A tryptophan on a strand of the target, an Imm8 family immunity protein from Achromobacter, lies among the helical and loop residues that form this binding site. The binder is an antibody Fv, numbered sequentially along its heavy and light chains. Nothing here has been assayed: structures and effects on binding alike are a model's predictions.

Target: MKVLALKYLGFGNESLNSFAPDHPKNFCLWLDLSIGFLDEDDGDFFQVGICTPTWLAHQVSIRQVVVPRNLLIVEEFCFDVIKKKIEEIIMQSARDSGAESMAALSRYFSWEFDI

Starting antibody: VH: QVQLQESGPGLVKPSETLSLTCTVSGGSIEEYLSEWGWIRQPPGKGLEWIGSIFDVGQKYYNPSLKSRVTISVDTSKNQFSLKMNSMTAADTAVYYCARLLDKLLLRLLLRLGELFDYWGQGTLVTVSS VL: QSALTQPPSVSGAPGQRVAISCTGSSALIGAGRFVHWYQQLPRTAPKLLIYGNDKRLSGVPDRFSGSQSGTSASLVITGLQPEDEADYFCQSYDVRLRSWVFGTGTKVTVL

Modelled complex:
Amino acid sequence: MKVLALKYLGFGNESLNSFAPDHPKNFCLWLDLSIGFLDEDDGDFFQVGICTPTWLAHQVSIRQVVVPRNLLIVEEFCFDVIKKKIEEIIMQSARDSGAESMAALSRYFSWEFDI
Amino acid sequence: QVQLQESGPGLVKPSETLSLTCTVSGGSIEEYLSEWGWIRQPPGKGLEWIGSIFDVGQKYYNPSLKSRVTISVDTSKNQFSLKMNSMTAADTAVYYCARLLDKLLLRLLLRLGELFDYWGQGTLVTVSS
Amino acid sequence: QSALTQPPSVSGAPGQRVAISCTGSSALIGAGRFVHWYQQLPRTAPKLLIYGNDKRLSGVPDRFSGSQSGTSASLVITGLQPEDEADYFCQSYDVRLRSWVFGTGTKVTVL
Repeated sequence: MKVLALKYLGFGNESLNSFAPDHPKNFCLWLDLSIGFLDEDDGDFFQVGICTPTWLAHQVSIRQVVVPRNLLIVEEFCFDVIKKKIEEIIMQSARDSGAESMAALSRYFSWEFDI
Repeated sequence: QVQLQESGPGLVKPSETLSLTCTVSGGSIEEYLSEWGWIRQPPGKGLEWIGSIFDVGQKYYNPSLKSRVTISVDTSKNQFSLKMNSMTAADTAVYYCARLLDKLLLRLLLRLGELFDYWGQGTLVTVSS
Repeated sequence: QSALTQPPSVSGAPGQRVAISCTGSSALIGAGRFVHWYQQLPRTAPKLLIYGNDKRLSGVPDRFSGSQSGTSASLVITGLQPEDEADYFCQSYDVRLRSWVFGTGTKVTVL
């Protein structure tokens, strides 16, 4: 069984290491991920939204209904917690083939080749 | 139906800061998975994306302009704005605001069958002494 | 050079077919990527015609059609009309660079 690895985590051209939202309990951030097999240099591009219940409640109050896809909901911004959960999802998504692994990741993250 | 309208000065002196505002009506700027952007077109030339704000939070800028561009949002007025510092004659252009079709938004629209096109009419900004 | 390349101009007589190509890298055109097409009449804002490679916006005549194959997209106008004389731009989004890219533009002339 091949090992999936997180190749990159951030947003835009910047690493998430140096970023924190202005309001740690009221935000939504869409993160960029590169995920691939450990023995390969390349990875596929994915996106995931990280948001808080307070932010989501505001969205529902505006739109009445939100159909959330590819969201991780956290009480407060914490880089280590967010990264750890993303890595757990990646590990649980490993399958015998690349195609099956990308399909499994797509249940949680927006995959660049998904339509 | 959603409509966008640019407002701001049509004349800016060299080295000064351009400020433009886009007012959105008939819909909410806070619509989920929405990307609201600024595009410019020099006279007789093509379109250049300046920057945008995604989901009223994350901002993205054209790398060639990033050092002098700021985009902001005022949700209480349903508006988003552009500031561009250090204007030169090369920045003379028609400036448009628009709702951009992101990959995530397009995926949602295809499932819901909803279709829309949102560009402002544009505002000419001339940079002249 | 622009990342999305179009021919500078195409022309046709009324009733004829014209095609406008838009070529780019696999980061911009291909599987999981969407090309949009805009019409810009003189001194007006761009107007969306085709979105998602091949979907016509409501109110766009069916003589306009879009397609994509490989790293190329195409806008086709059949039954060319005098009012179709305009500039046409393709547009895509580079998901890895988080950047919007417009094509170089094509002027359609009706003879």

## Design 1: light V95I

The predicted affinity conferred by light V95I exceeds that of the starting sequence. Valine in CDR-L3 rests on the target's Phe45. Isoleucine keeps that contact and also reaches Glu112, so its extra carbon probably buries more surface. This design becomes the parent sequence.

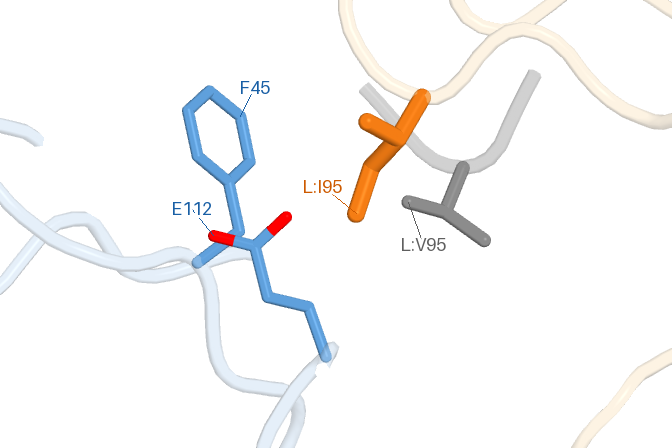
Light V95I beside Phe45 and Glu112, with the old side chain gray, the new one orange and target residues blue. Here and below, any dashes link polar atoms that lie close in one sampled model; the text counts only contacts that most of the models share.

## Design 2: heavy L108Y

The heavy L108Y variant is predicted to bind the target better. Leucine in CDR-H3 only grazes the target's Val67, whereas tyrosine packs against it, its broad ring apparently closing a gap. Heavy Tyr32 also gains contact with the target's Pro68. The substitution is carried forward.

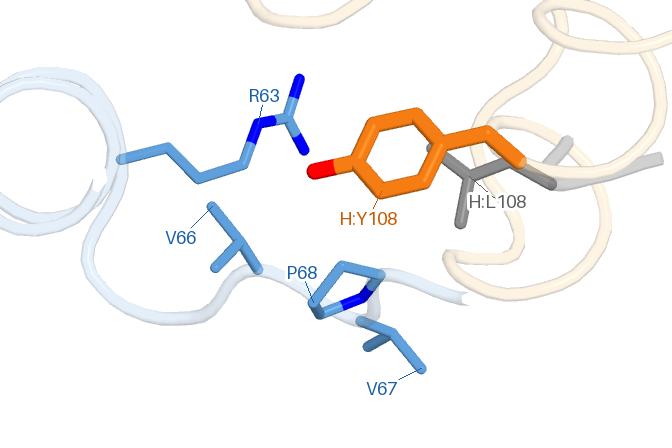
Heavy L108Y with target Arg63, Val66, Val67 and Pro68.

## Design 3: light R33L

With light R33L in place, the antibody is expected to bind far worse. Arginine in CDR-L1 forms a salt bridge with the target's Glu112, which leucine cannot do. The variant has no reliably modelled position on the target, suggesting that this charge pair helps anchor the complex. Arginine stays.

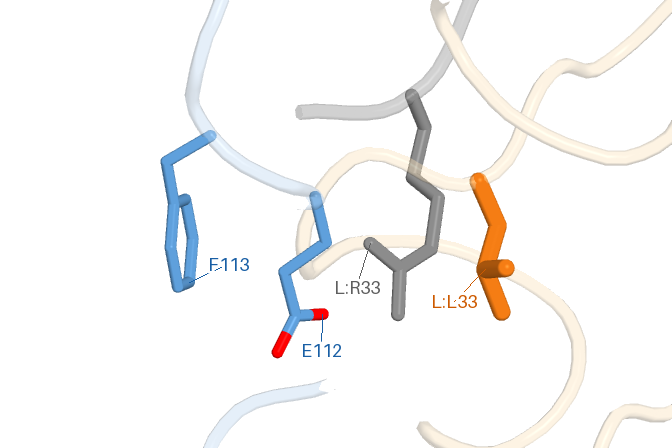
Light R33L with target Glu112 and Phe113.

## Design 4: heavy Y32F + R111Q + F116E

The computed affinity conferred by heavy Y32F + R111Q + F116E surpasses that of the parent sequence. In CDR-H1, Phe32 retains the tyrosine's packing against the target's Trp30, Trp55, Pro68 and Leu71, a largely nonpolar patch where a hydroxyl seems dispensable.

In CDR-H3, Arg111 hydrogen-bonds to the backbone of the target's Val67 but lies near the similarly charged Arg69. Glutamine only brushes both, perhaps relieving repulsion, while heavy Arg107 gains contacts with Arg69 and Asn70. Neither residue at heavy position 116 makes steady contact. All three substitutions are kept, and none can be credited alone.

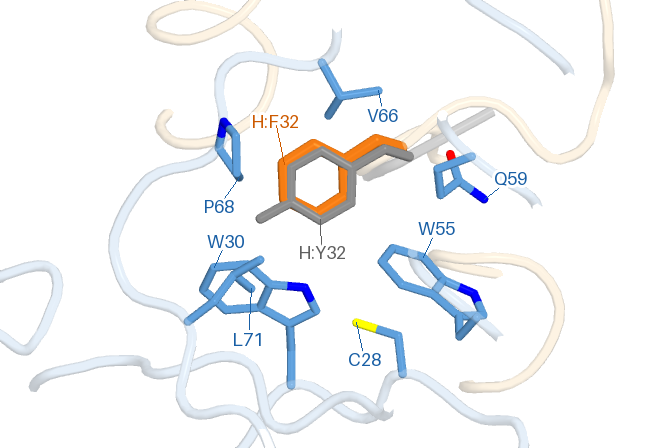
Heavy Y32F among target Trp30, Trp55, Gln59, Pro68 and Leu71.

## Design 5: heavy Y60H

The heavy Y60H variant is predicted to bind about equally. Tyrosine in CDR-H2 lies against the target's Gly12, and the smaller histidine loses steady contact. Either that contact matters little, or new ones made by light Ile95 and Arg98 offset it. The parent sequence stands.

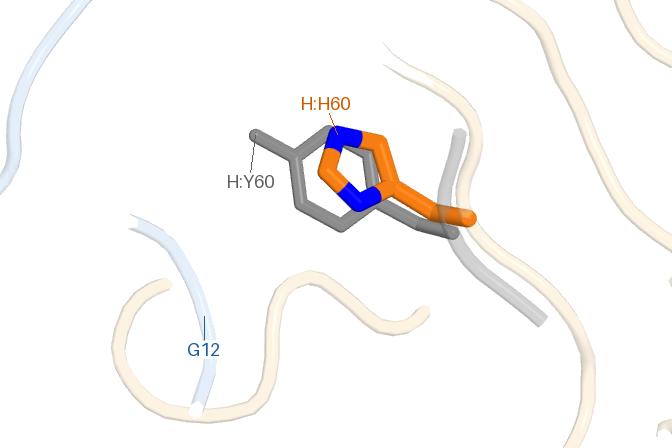
Heavy Y60H beside target Gly12.

## Design 6: heavy E30D

With heavy E30D, modelled binding is about the same. The shorter aspartate in CDR-H1 gives up packing against the target's His58, but still hydrogen-bonds to it and, through its backbone, to Gln59. Either acid seems to serve, and glutamate is retained.

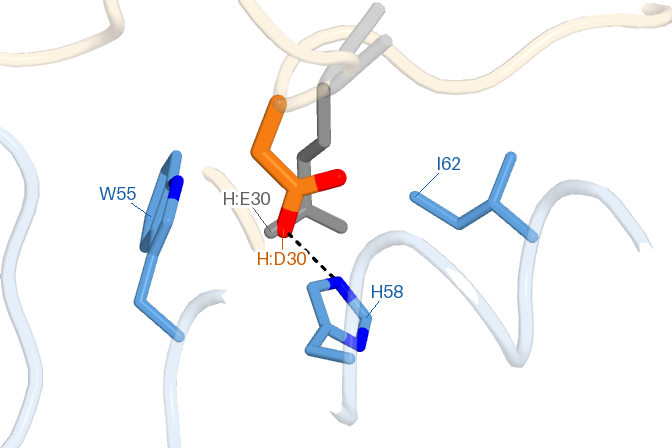
Heavy E30D with target Trp55, His58 and Ile62.

## Design 7: heavy F54L + light R98G

The predicted affinity conferred by heavy F54L + light R98G falls far below that of the parent sequence. Phe54 in CDR-H2 packs against the target's Trp30, which leucine scarcely reaches. Glycine in CDR-L3 forfeits the salt bridge from Arg98 to the target's Asp32, and the antibody shifts on the site. Either loss could be responsible, and neither substitution is kept.

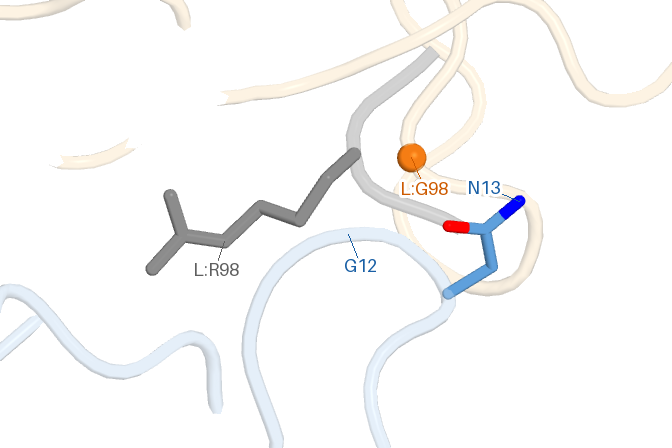
Light R98G near target Gly12 and Asn13, with the old binder laid onto the new pose.

## Design 8: heavy S28L + K103Y + R107A

The heavy S28L + K103Y + R107A variant is predicted to bind far worse. Leu28 in CDR-H1 contacts the target's Ile62 just as serine does. In CDR-H3, Tyr103 keeps contact with the target's Ile115 but loses the lysine's hydrogen bonds to the Glu112 and Asp114 backbone. Ala107 removes a like charge near Arg69, but also the packing there and the hydrogen bond to Asn70. The lost polar contacts are a plausible cause, though their shares cannot be separated. The set is discarded.

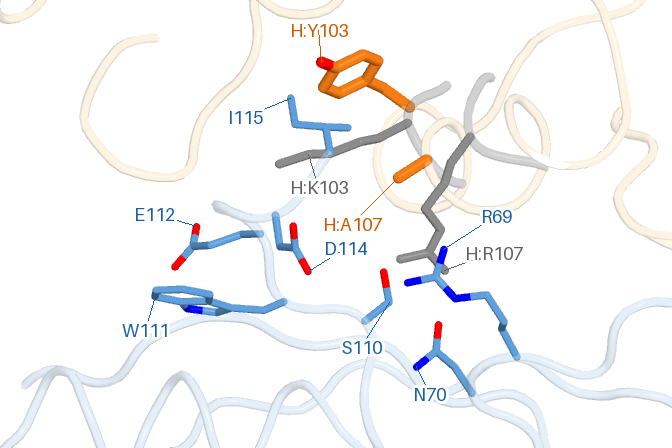
Heavy K103Y and R107A with target Arg69, Asn70, Glu112, Asp114 and Ile115.

## Design 9: heavy D55N + Y60F

With heavy D55N + Y60F in CDR-H2, the antibody is expected to bind better. Aspartate only skims the target's Cys28, Trp30 and Trp55, while asparagine settles against Trp55, perhaps because a neutral amide is easier to bury there. Phe60 exchanges the tyrosine's contact with Gly12 for one with the target's aromatic Phe11. Light Arg98 also gains a hydrogen bond to the Trp30 backbone. The pair shares the credit and enters the parent sequence.

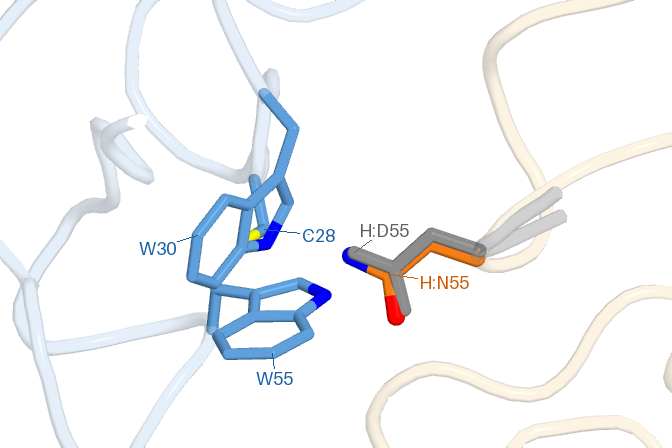
Heavy D55N with target Cys28, Trp30 and Trp55.

## Design 10: heavy E30D + L104Y

The computed affinity conferred by heavy E30D + L104Y trails that of the parent sequence. Asp30 preserves the glutamate's contacts. In CDR-H3, Leu104 packs against the target's Trp30, whereas tyrosine instead meets Ser110 and hydrogen-bonds to Gln47. Heavy Arg107 also loses its bond to Asn70. Since E30D alone makes little difference in an earlier parent sequence, L104Y is the likelier cause. Neither is kept.

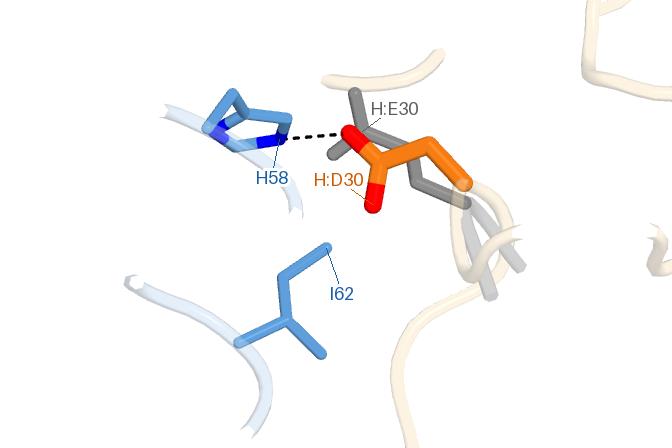
Heavy E30D beside target His58 and Ile62.

## Design 11: light A31P

The light A31P variant is expected to bind about equally. Alanine and proline in CDR-L1 both rest on the target's Phe113, and the more rigid residue brings no evident advantage. Alanine stays.

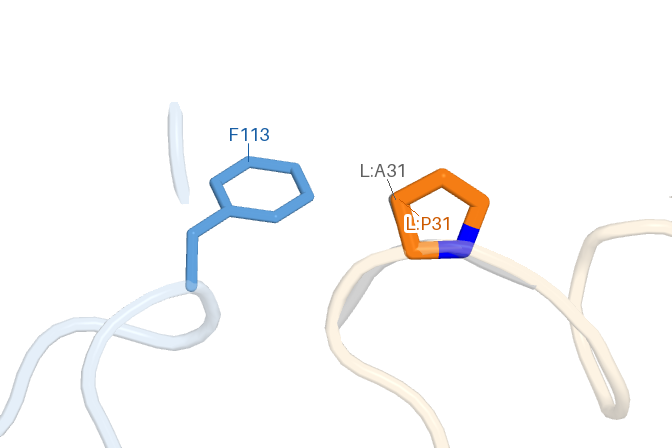
Light A31P against target Phe113.

## Design 12: heavy K103Y

With heavy K103Y alone, predicted binding is worse. The lysine hydrogen-bonds to the backbone of the target's Trp111, Glu112 and Asp114, while tyrosine makes no steady contact. A flexible chain ending in an ammonium group likely suits these carbonyl oxygens better than a rigid ring does. Lysine is retained.

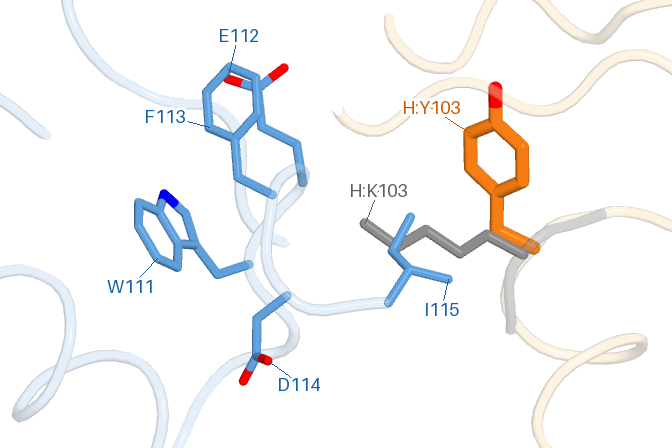
Heavy K103Y beside the target segment from Trp111 to Ile115.

## Design 13: light A31P + S99R

The modelled affinity conferred by light A31P + S99R roughly equals that of the parent sequence. Proline again rests on the target's Phe113. Neither serine nor arginine at position 99 in CDR-L3 engages the target steadily, so the added charge apparently finds no partner. The parent sequence is unchanged.

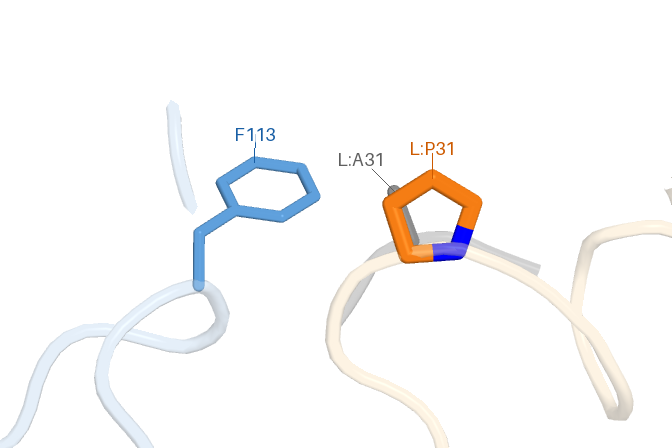
Light A31P beside target Phe113.

## Design 14: heavy F54W

The heavy F54W variant is predicted to bind worse. Tryptophan packs against the target's Trp30 as phenylalanine does, and other heavy residues even gain contacts, so the contacts do not explain the decline. The larger ring may simply fit less comfortably. Phenylalanine stays.

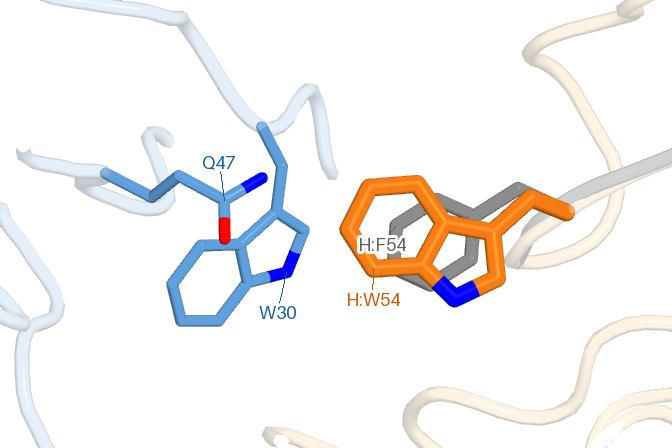
Heavy F54W with target Trp30 and Gln47.

## Design 15: heavy L33Q + K103Y + light A31P

With heavy L33Q + K103Y + light A31P, the antibody is expected to bind far worse. In CDR-H1, polar Gln33 all but loses the leucine's contact with the target's Trp30. Tyr103 keeps only the bond to the Asp114 backbone, and light Pro31 still meets Phe113. Heavy Tyr108 also leaves Val67. The decline exceeds that predicted for K103Y alone, and A31P alone is about neutral, which implicates L33Q without isolating it. None is kept.

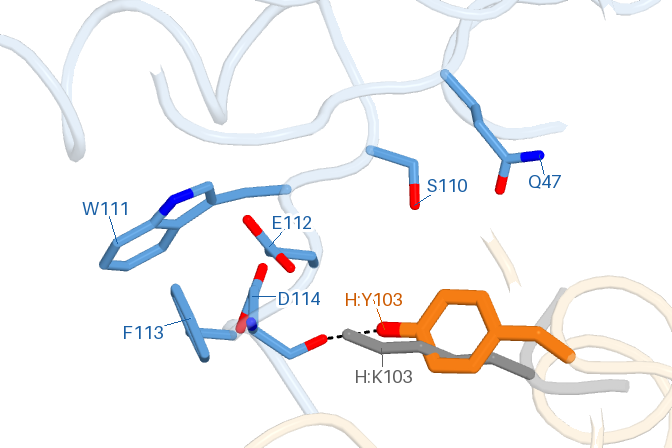
Heavy K103Y with target Gln47, Ser110 and Trp111 through Asp114.

## The resulting antibody

Design 9 is the best overall, with a confidently modelled interface and predicted binding far better than at the start. It carries heavy Y32F + D55N + Y60F + L108Y + R111Q + F116E and light V95I.

Final antibody: VH: QVQLQESGPGLVKPSETLSLTCTVSGGSIEEFLSEWGWIRQPPGKGLEWIGSIFNVGQKFYNPSLKSRVTISVDTSKNQFSLKMNSMTAADTAVYYCARLLDKLLLRYLLQLGELEDYWGQGTLVTVSS VL: QSALTQPPSVSGAPGQRVAISCTGSSALIGAGRFVHWYQQLPRTAPKLLIYGNDKRLSGVPDRFSGSQSGTSASLVITGLQPEDEADYFCQSYDIRLRSWVFGTGTKVTVL

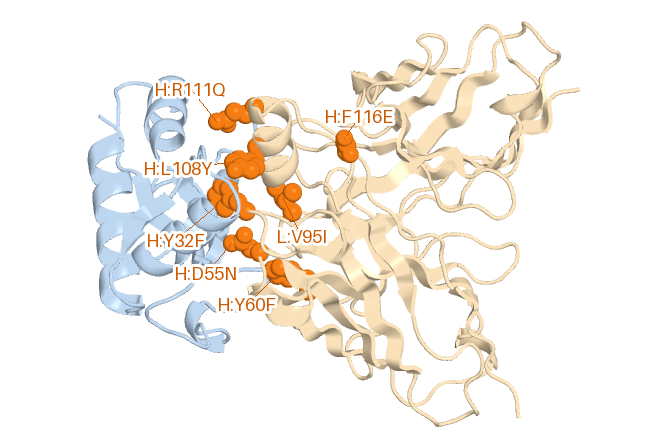
The whole final complex, with the target pale blue, the binder pale orange and side chains that differ from the start as orange spheres.

The predictions favor nonpolar cover for the target's Trp30, supplied by heavy Leu33, Phe54 and Leu104. They favor an aromatic ring at heavy 108 against Val67 and isoleucine at light 95 against Phe45. Heavy Phe32 and Asn55 at Trp55, Phe60 at Phe11 and neutral Gln111 at Val67 are also favored, though only as parts of combinations.

Around this packing, the predictions favor basic side chains with definite partners: light Arg33 for Glu112, heavy Lys103 for the backbone from Trp111 to Asp114 and, less certainly, light Arg98 for Asp32 and heavy Arg107 for Asn70. Heavy 30 accepts either acid, and light 31 alanine or proline. The changes to avoid, on these predictions, are removing those basic groups, enlarging heavy Phe54 and, more tentatively, putting smaller or more polar side chains in place of the nonpolar ones around Trp30.